# Designing a minibinder against a DUF2624 protein

The target is a DUF2624 domain-containing protein from Salipaludibacillus.

Target sequence: MFTTVGGNTLNPFIKDVVNQKIKNLTAKELIRMGRQEGISLTVKEANQILSILHAQPFDISNKNQVNNIKAQLKQKYPQLYQQGILLLKPYEHYLE

Starting binder sequence: SEEELQAKIERRARALARRLRAALRERGVELSDEELEQYVRFFRFLYRVLYDAAAENPGYTDEAIERDMSEVLEGIVRAN

Predicted structure:
């Protein structure tokens, strides 16, 4: 579910649309998106994930913020973290 | 419909992932089947985000979405 961090692969428009999507993400949408990936989230779980994502204004190109989110998800939601890290693997060497 | 949109997204994401595999292969980089599936999931997410944006921005056409996604593919190729 989580977006890939790879500033060199995302043009400014796509970056802004991704940031806006995460900013406006609701629990209902997160549950629906998770279901599409085979992950069943309760409303409580969805809200907890959203609080992690929304702790600061989200910026896909902010490496420190993304890494902090990954660390929190790894601790609390190992299964979801595994899917998120798989999305990020192709671009990790590209980030400074 | 949502079913039609999801099928379209899946089809386009897989087509783009196969294009990426071919482009990387020309550069001597071989994607495994598992890596290919990782890119399919990534492209599915991006297509979903862009189609949502198109629903709010009528001037953001299918053609524009494909141009932007081709640009993403090119960026990945350059990074490898």
């Amino acid at each position: 579910m989580f977006t890939t961090v790879g500033g060199n692969t995302l043009n400014p428009f796509i970056k802004d649309v991704v940031n806006q999507k995460i900013k406006n993400l609701t629990a209902k949408e997160l549950i629906r998106m998770g279901r599409q990936e085979g992950i069943s989230l309760t409303v409580k779980e969805a809200n907890q994930i959203l609080s992690i994502l929304h702790a600061q204004p989200f910026d896909i190109s902010n490496k420190n913020q993304v890494n902090n989110i990954k660390a929190q998800l790894k601790q609390k939601y190992p299964q979801l973290y595994q899917q998120g890290i798989l999305l990020l693997k192709p671009y990790e060497h590209y980030l400074e | 419909s949502e079913e039609e949109l999801q099928a379209k997204i899946e089809r386009r994401a897989r087509a783009l992932a196969r294009r990426l595999r071919a482009a990387l292969r020309e550069r001597g980089v071989e994607l495994s089947d598992e890596e290919l599936e990782q890119y399919v999931r990534f492209f599915r997410f991006l297509y979903r985000v862009l189609y949502d944006a198109a629903a709010e921005n009528p001037g953001y056409t299918d053609e524009a979405i494909e141009r932007d996604m081709s640009e993403v593919l090119e960026g990945i190729v350059r990074a490898n």

All structures and binding changes described here are computational predictions, and none has been confirmed by measurement.

## Contacts along binder helices 2 and 3

The starting binder is the baseline, and each design is built on the baseline until a better one replaces it. The first carries A53G/V72L/A79Q. A53, in helix 2, rests on target V17, while in helix 3 V72 grazes target T9, L10 and I14, and A79 grazes target H93. Predicted binding is weaker, and no reliable bound structure emerges. Glycine removes a methyl group and tends to loosen helices, which may contribute, but the three effects cannot be separated.

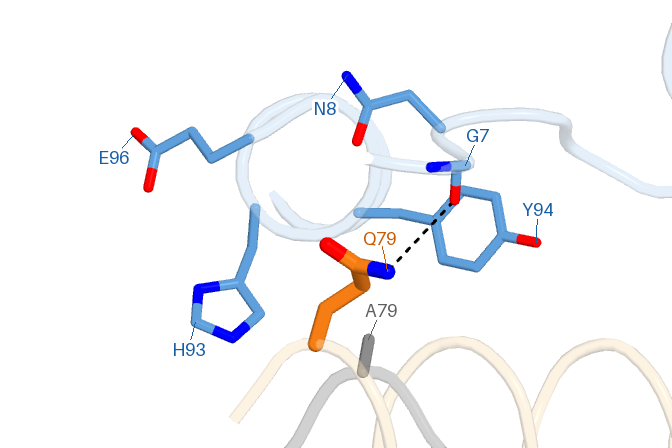
A79Q is shown with the old side chain in gray, the new one in orange, and target residues including H93 and Y94 in blue. Here and below, any dashes link polar atoms that lie close in one sampled model; the text counts only contacts that most of the models share.

F42R/F45W changes two aromatic residues of helix 2: F42 lies against target Y91, and F45 against target M33. The pair is predicted to be deleterious, and the binder's placement becomes uncertain. Arginine would bring a charge into a nonpolar contact, and tryptophan needs more room than phenylalanine, so either could be responsible.

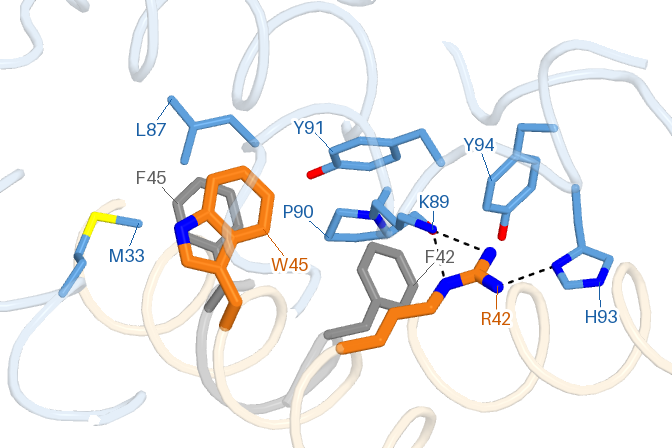
F42R/F45W is shown with target residues including M33, L87, P90 and Y91.

In Y39K/R41M/E71L, the original tyrosine leans on target P90, the arginine lightly touches target E37, L86 and L87, and the glutamate hydrogen-bonds to target N11. The result is a predicted loss, with no dependable view of the new contacts. Leucine's side chain cannot form that hydrogen bond, and lysine has no ring to lay against proline; both are plausible costs.

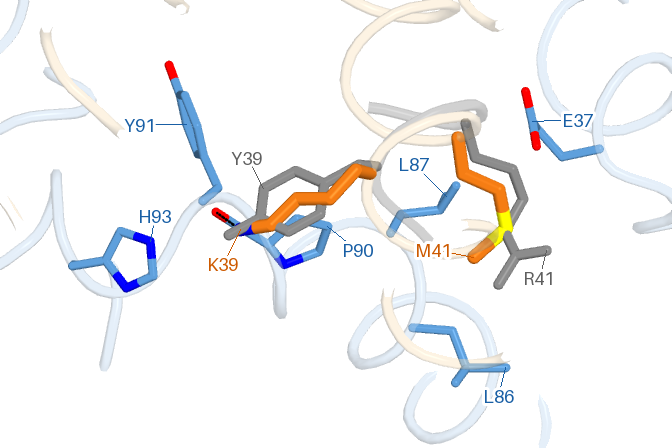
R41M and Y39K appear with target E37, L86, L87 and P90.

Q38E/Y39S alters neighbors that sit against target L86 and P90, respectively. It is predicted to be about neutral, and the baseline stays. E38 only brushes target P90 and H93, and S39 brushes target Y94, while binder F42 gains packing against Y94. That contact may offset what is lost, and the tyrosine at position 39 appears dispensable, at least in this combination.

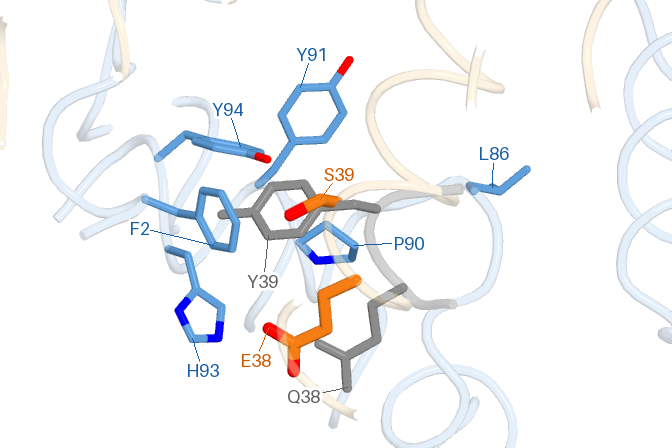
Q38E/Y39S is drawn with target residues including L86, P90, H93 and Y94.

E35R/F42L/I76H combines a change to the ring that meets target Y91 with changes at E35 and I76, neither of which has a steady target contact. The combination is predicted to weaken binding and yields no trustworthy bound arrangement. Leucine is hydrophobic but lacks phenylalanine's flat face, which may matter beside a tyrosine. The other substitutions could also disturb the binder itself.

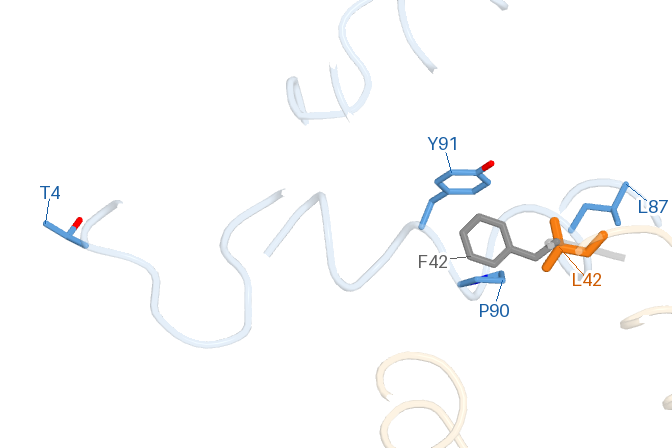
F42L is shown with target T4, L87, P90 and Y91.

## The hydrophobic center and its charged rim

The next design is L46Y/D52T/N80T. L46 lightly contacts target L10, I14 and V18, D52 forms a salt bridge with target K21, and the terminal N80 has no consistent partner. Predicted binding is weaker, and the complex cannot be modelled with confidence. Threonine lacks the charge for a salt bridge, while tyrosine might crowd a nonpolar patch with a larger, hydroxyl-bearing side chain.

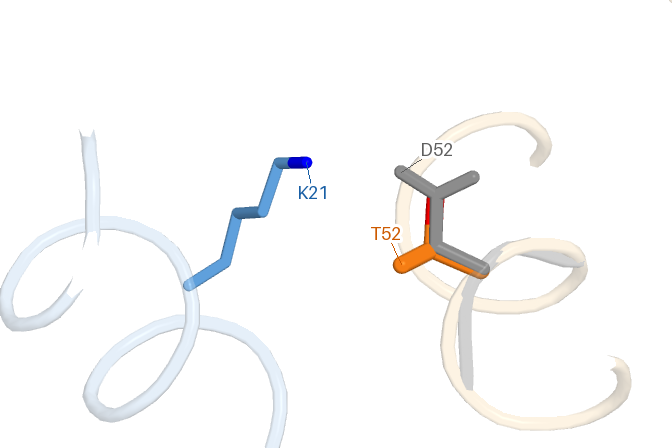
D52T is shown with target K21, with the variant laid onto the earlier design's pose.

F42Y/G75A adds a hydroxyl to the ring against target Y91 and a methyl group where G75 skims target T9 and Y94. These additions are predicted to diminish binding, and their contacts remain unresolved. Space may be tight at either site, or the hydroxyl may be buried without a hydrogen-bond partner. Chemically conservative substitutions are not necessarily harmless at an interface.

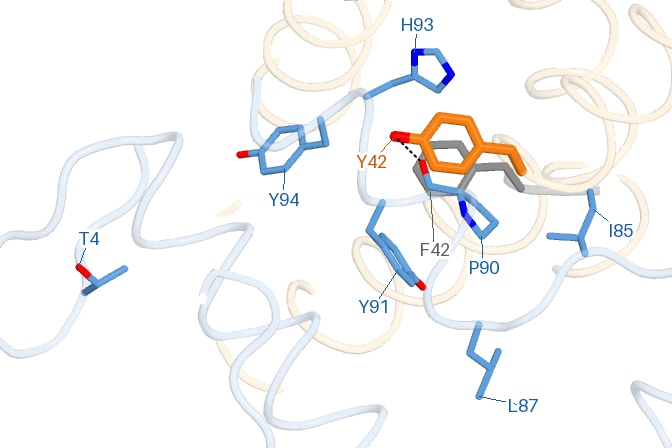
F42Y appears among target residues including L87, P90, Y91 and Y94.

F42L/G75A/I76V revisits F42, against target Y91, and G75, near target T9 and Y94, and also shortens I76, which has no steady contact. There is a predicted loss, with no well-defined binding position. F42L and G75A have each appeared in a design with weaker predicted binding, making both suspects, though neither has been tested alone.

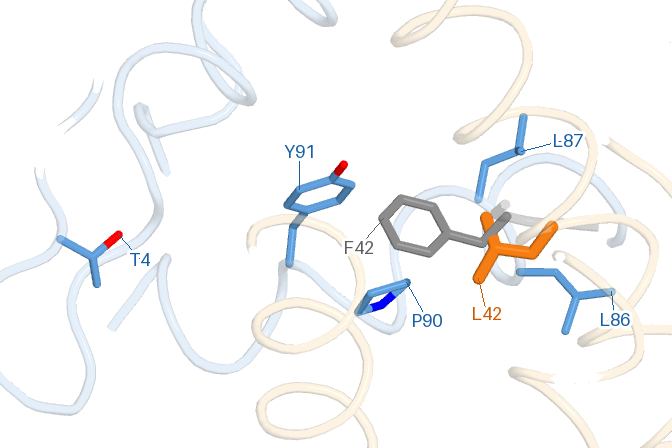
F42L is drawn with target residues including L86, L87, P90 and Y91.

R41M/R48Q/A79V changes residues with only glancing contacts: R41 with target E37, L86 and L87, R48 with target Q36, and A79 with target H93. The set is predicted to be deleterious. No reliable contacts are available to explain this, but removing two positive charges might reduce attraction to the surface around target E37.

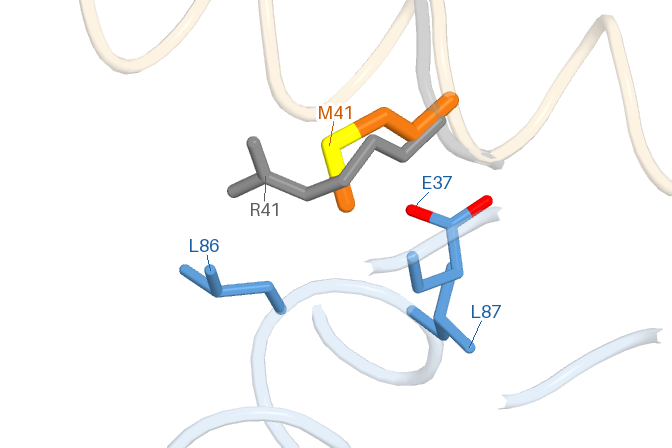
R41M is shown with target E37, L86 and L87.

L50W is a single substitution in helix 2, where leucine just reaches target I14 and V17. It is predicted to weaken binding, and the binder no longer settles into a clear position. Here the loss belongs to one change. The bulky indole probably fits poorly, either against the target or among the binder's own helices, so more hydrophobic area need not mean better packing.

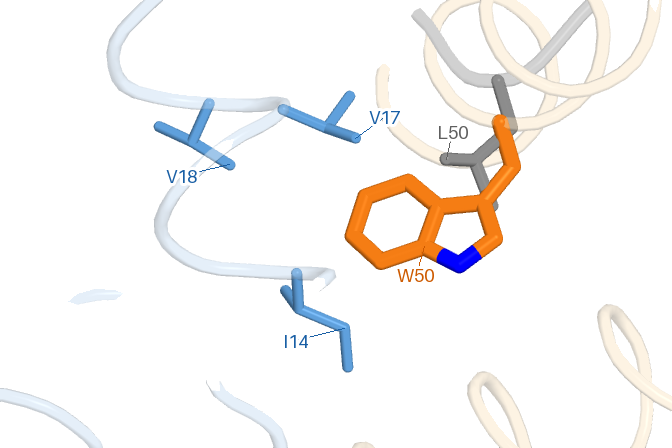
L50W is shown with target I14, V17 and V18.

F42I/R44M/R48A replaces the ring on target Y91, the arginine that forms a salt bridge with target E37, and the arginine that grazes target Q36. Predicted binding is weaker, with no convincing bound model. Losing both aromatic packing and a charge pair is a reasonable explanation. The starting sequence remains the baseline.

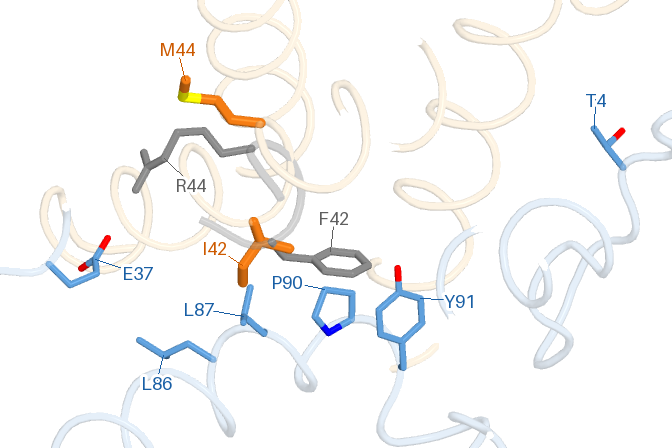
F42I and R44M appear with target residues including E37, L87, P90 and Y91.

## Near the target's C-terminal helix

In Q38P/I76L, the glutamine lies against target L86 and the isoleucine has no lasting target contact. This design gives a predicted gain and becomes the baseline. L76 now packs against target Y94, P38 lightly touches target P90, and binder R41 gains packing on target L87. Leucine branches farther from the backbone than isoleucine, which may help it reach the tyrosine. Proline often disrupts helices, but position 38 is near the start of helix 2, where it is more easily accommodated. Either substitution, or both, could supply the gain.

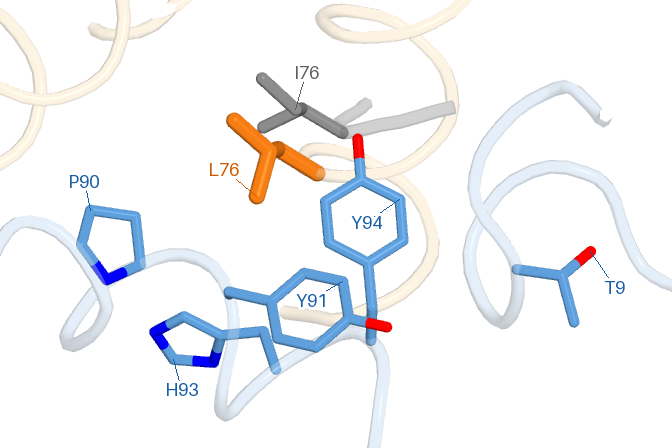
I76L is shown with target residues including P90, Y91, H93 and Y94.

V40A trims a helix 2 residue that makes no steady contact with the target. It is predicted to boost binding greatly, and joins Q38P/I76L in the baseline. A40 has no steady target contact either, but binder Q6, in helix 1, gains a hydrogen bond to target Q36. Contacts at position 40 therefore do not explain the result. Alanine favors helices more than valine does, and its smaller size may let the binder's helices settle differently, suggesting an indirect effect.

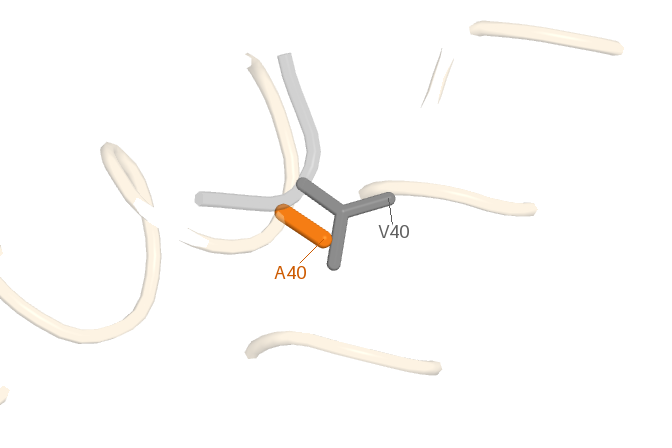
V40A is shown with no target residue close enough to be drawn.

## Around target L10, V18 and E37

R44N/V72D changes the arginine paired with target E37 and the valine that lightly meets target T9, L10 and I14. The predicted loss is large, and no reliable complex is obtained. Asparagine cannot preserve the salt bridge, and aspartate would put a charge beside hydrophobic side chains, where shedding water is costly. Both effects may contribute.

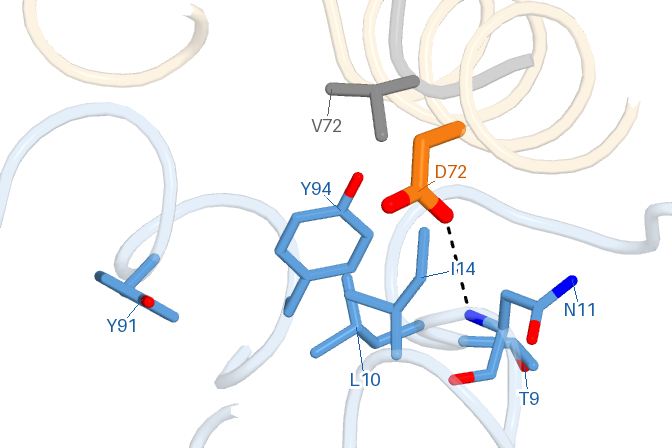
V72D appears with target residues including T9, L10, N11 and I14.

R44M/F45L/V49Q alters the middle of helix 2. In the baseline, R44 pairs with target E37, F45 nestles against target V18, M33 and L87, and V49 sits on target V17, V18 and K21. Predicted binding is far weaker, and the new side chains cannot be placed with confidence. The design removes a charge, shrinks an aromatic residue and puts an amide in a largely nonpolar site, any of which could undermine this region.

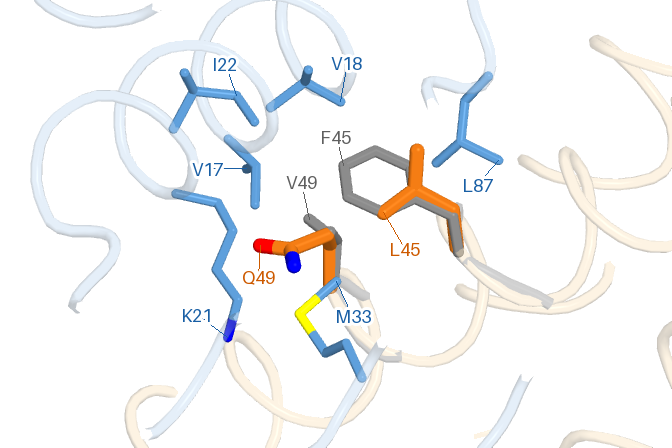
F45L and V49Q are shown with target V17, V18, K21, M33 and L87, with the variant laid onto the earlier design's pose.

## The two ends of helix 2 and the following loop

In R18E/A53Y/N80Q, only A53 starts with a steady contact, against target V17; R18 in helix 1 and the terminal N80 have none. The design is predicted to strengthen binding, and all three substitutions enter the baseline. Y53 packs against target F13 as well as V17, Q80 brushes target H93, and E18 has no steady partner. The tyrosine's broader coverage is an appealing explanation, although its effect is not isolated from the other two.

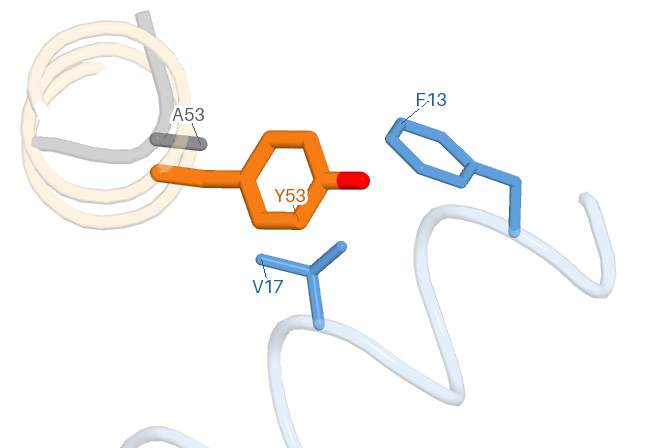
A53Y is shown with target F13 and V17.

E2K/P38V/Y53S changes a glutamate that grazes target R32 and Q36, the proline now resting on target P90, and the tyrosine spanning target F13 and V17. It is predicted to be strongly deleterious. S53 keeps the contact with V17 but loses F13, K2 has no steady contact, and binder Q6 stops packing against target Q36. V38 lies against target L86 and P90, but this apparently cannot compensate for the lost aromatic and helix 1 contacts.

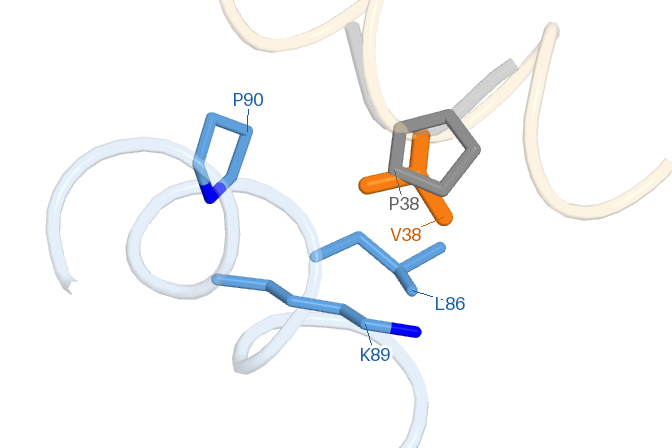
P38V is drawn with target L86, K89 and P90.

P38W/R48L replaces the proline on target P90 and an arginine that sits close to the like-charged target R32. The outcome is a large predicted loss. W38 lies against target K89 and P90, and L48 just reaches target M33. Meanwhile, binder R41 loses its packing on target E37 and its hydrogen bonds to the backbone of target E37 and Q83. The large tryptophan may displace this network, outweighing any relief of charge repulsion, though R48L could also play a part.

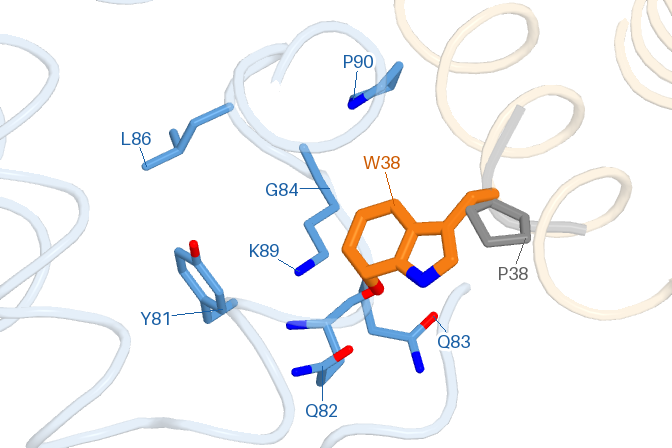
P38W appears with target residues including Q83, L86, K89 and P90.

F42I/Y60I exchanges two aromatic residues for isoleucine. In the baseline, F42 contacts target P90, Y91 and Y94, and Y60, in the loop after helix 2, leans on target F13. The pair is predicted to diminish binding and is not kept. I42 retains target P90 and Y91 but loses Y94, I60 has no steady contact, and binder R41 loses its hydrogen bond to the backbone of target Q83. The shorter, branched side chains probably lack the reach of the rings.

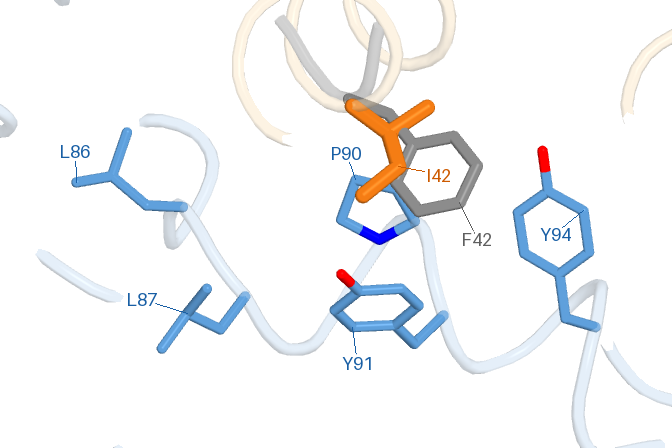
F42I is shown with target residues including P90, Y91 and Y94.

## The whole interface

The best design overall carries R18E/Q38P/V40A/A53Y/I76L/N80Q. Its predicted binding is far stronger than that of the starting binder, and its interface is modelled with confidence.

Final binder sequence: SEEELQAKIERRARALAERLRAALRERGVELSDEELEPYARFFRFLYRVLYDYAAENPGYTDEAIERDMSEVLEGLVRAQ

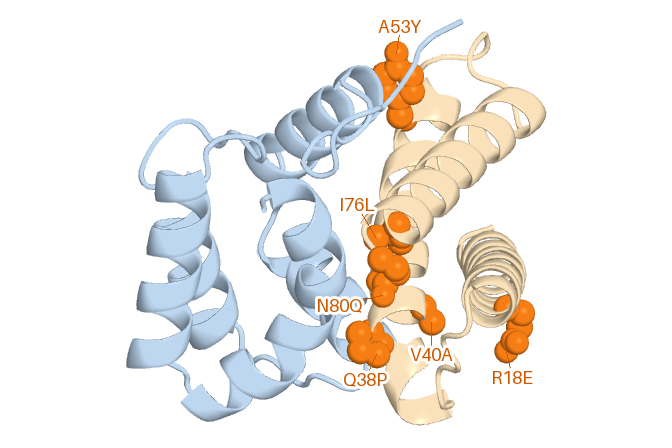
The final complex is shown with the target in pale blue, the binder in pale orange, and the side chains that differ from the start as orange spheres.

The predictions favor a hydrophobic face on binder helix 2, with phenylalanine at 42 against target P90, Y91 and Y94, phenylalanine at 45 against target V18, M33 and L87, and a compact nonpolar residue at 49 against target V17 and V18. Aromatic side chains at binder positions 53 and 60 cover target F13. On helix 3, V72 meets target L10, and L76 meets target P90, H93 and Y94.

Around this center, they favor keeping complementary polar groups: binder R41 and R44 with target E37, binder D52 with target K21, binder E71 with target N11, and binder Q6 with target Q36. Proline suits binder position 38, and alanine is clearly preferred to valine at 40, despite having no steady target contact.

The predictions argue against tryptophan at binder position 50. With less certainty, because the substitutions come in groups, they also argue against replacing F42, adding great bulk at 38, using glycine or serine at 53, removing the salt bridges, or putting polar or charged side chains at 49 and 72.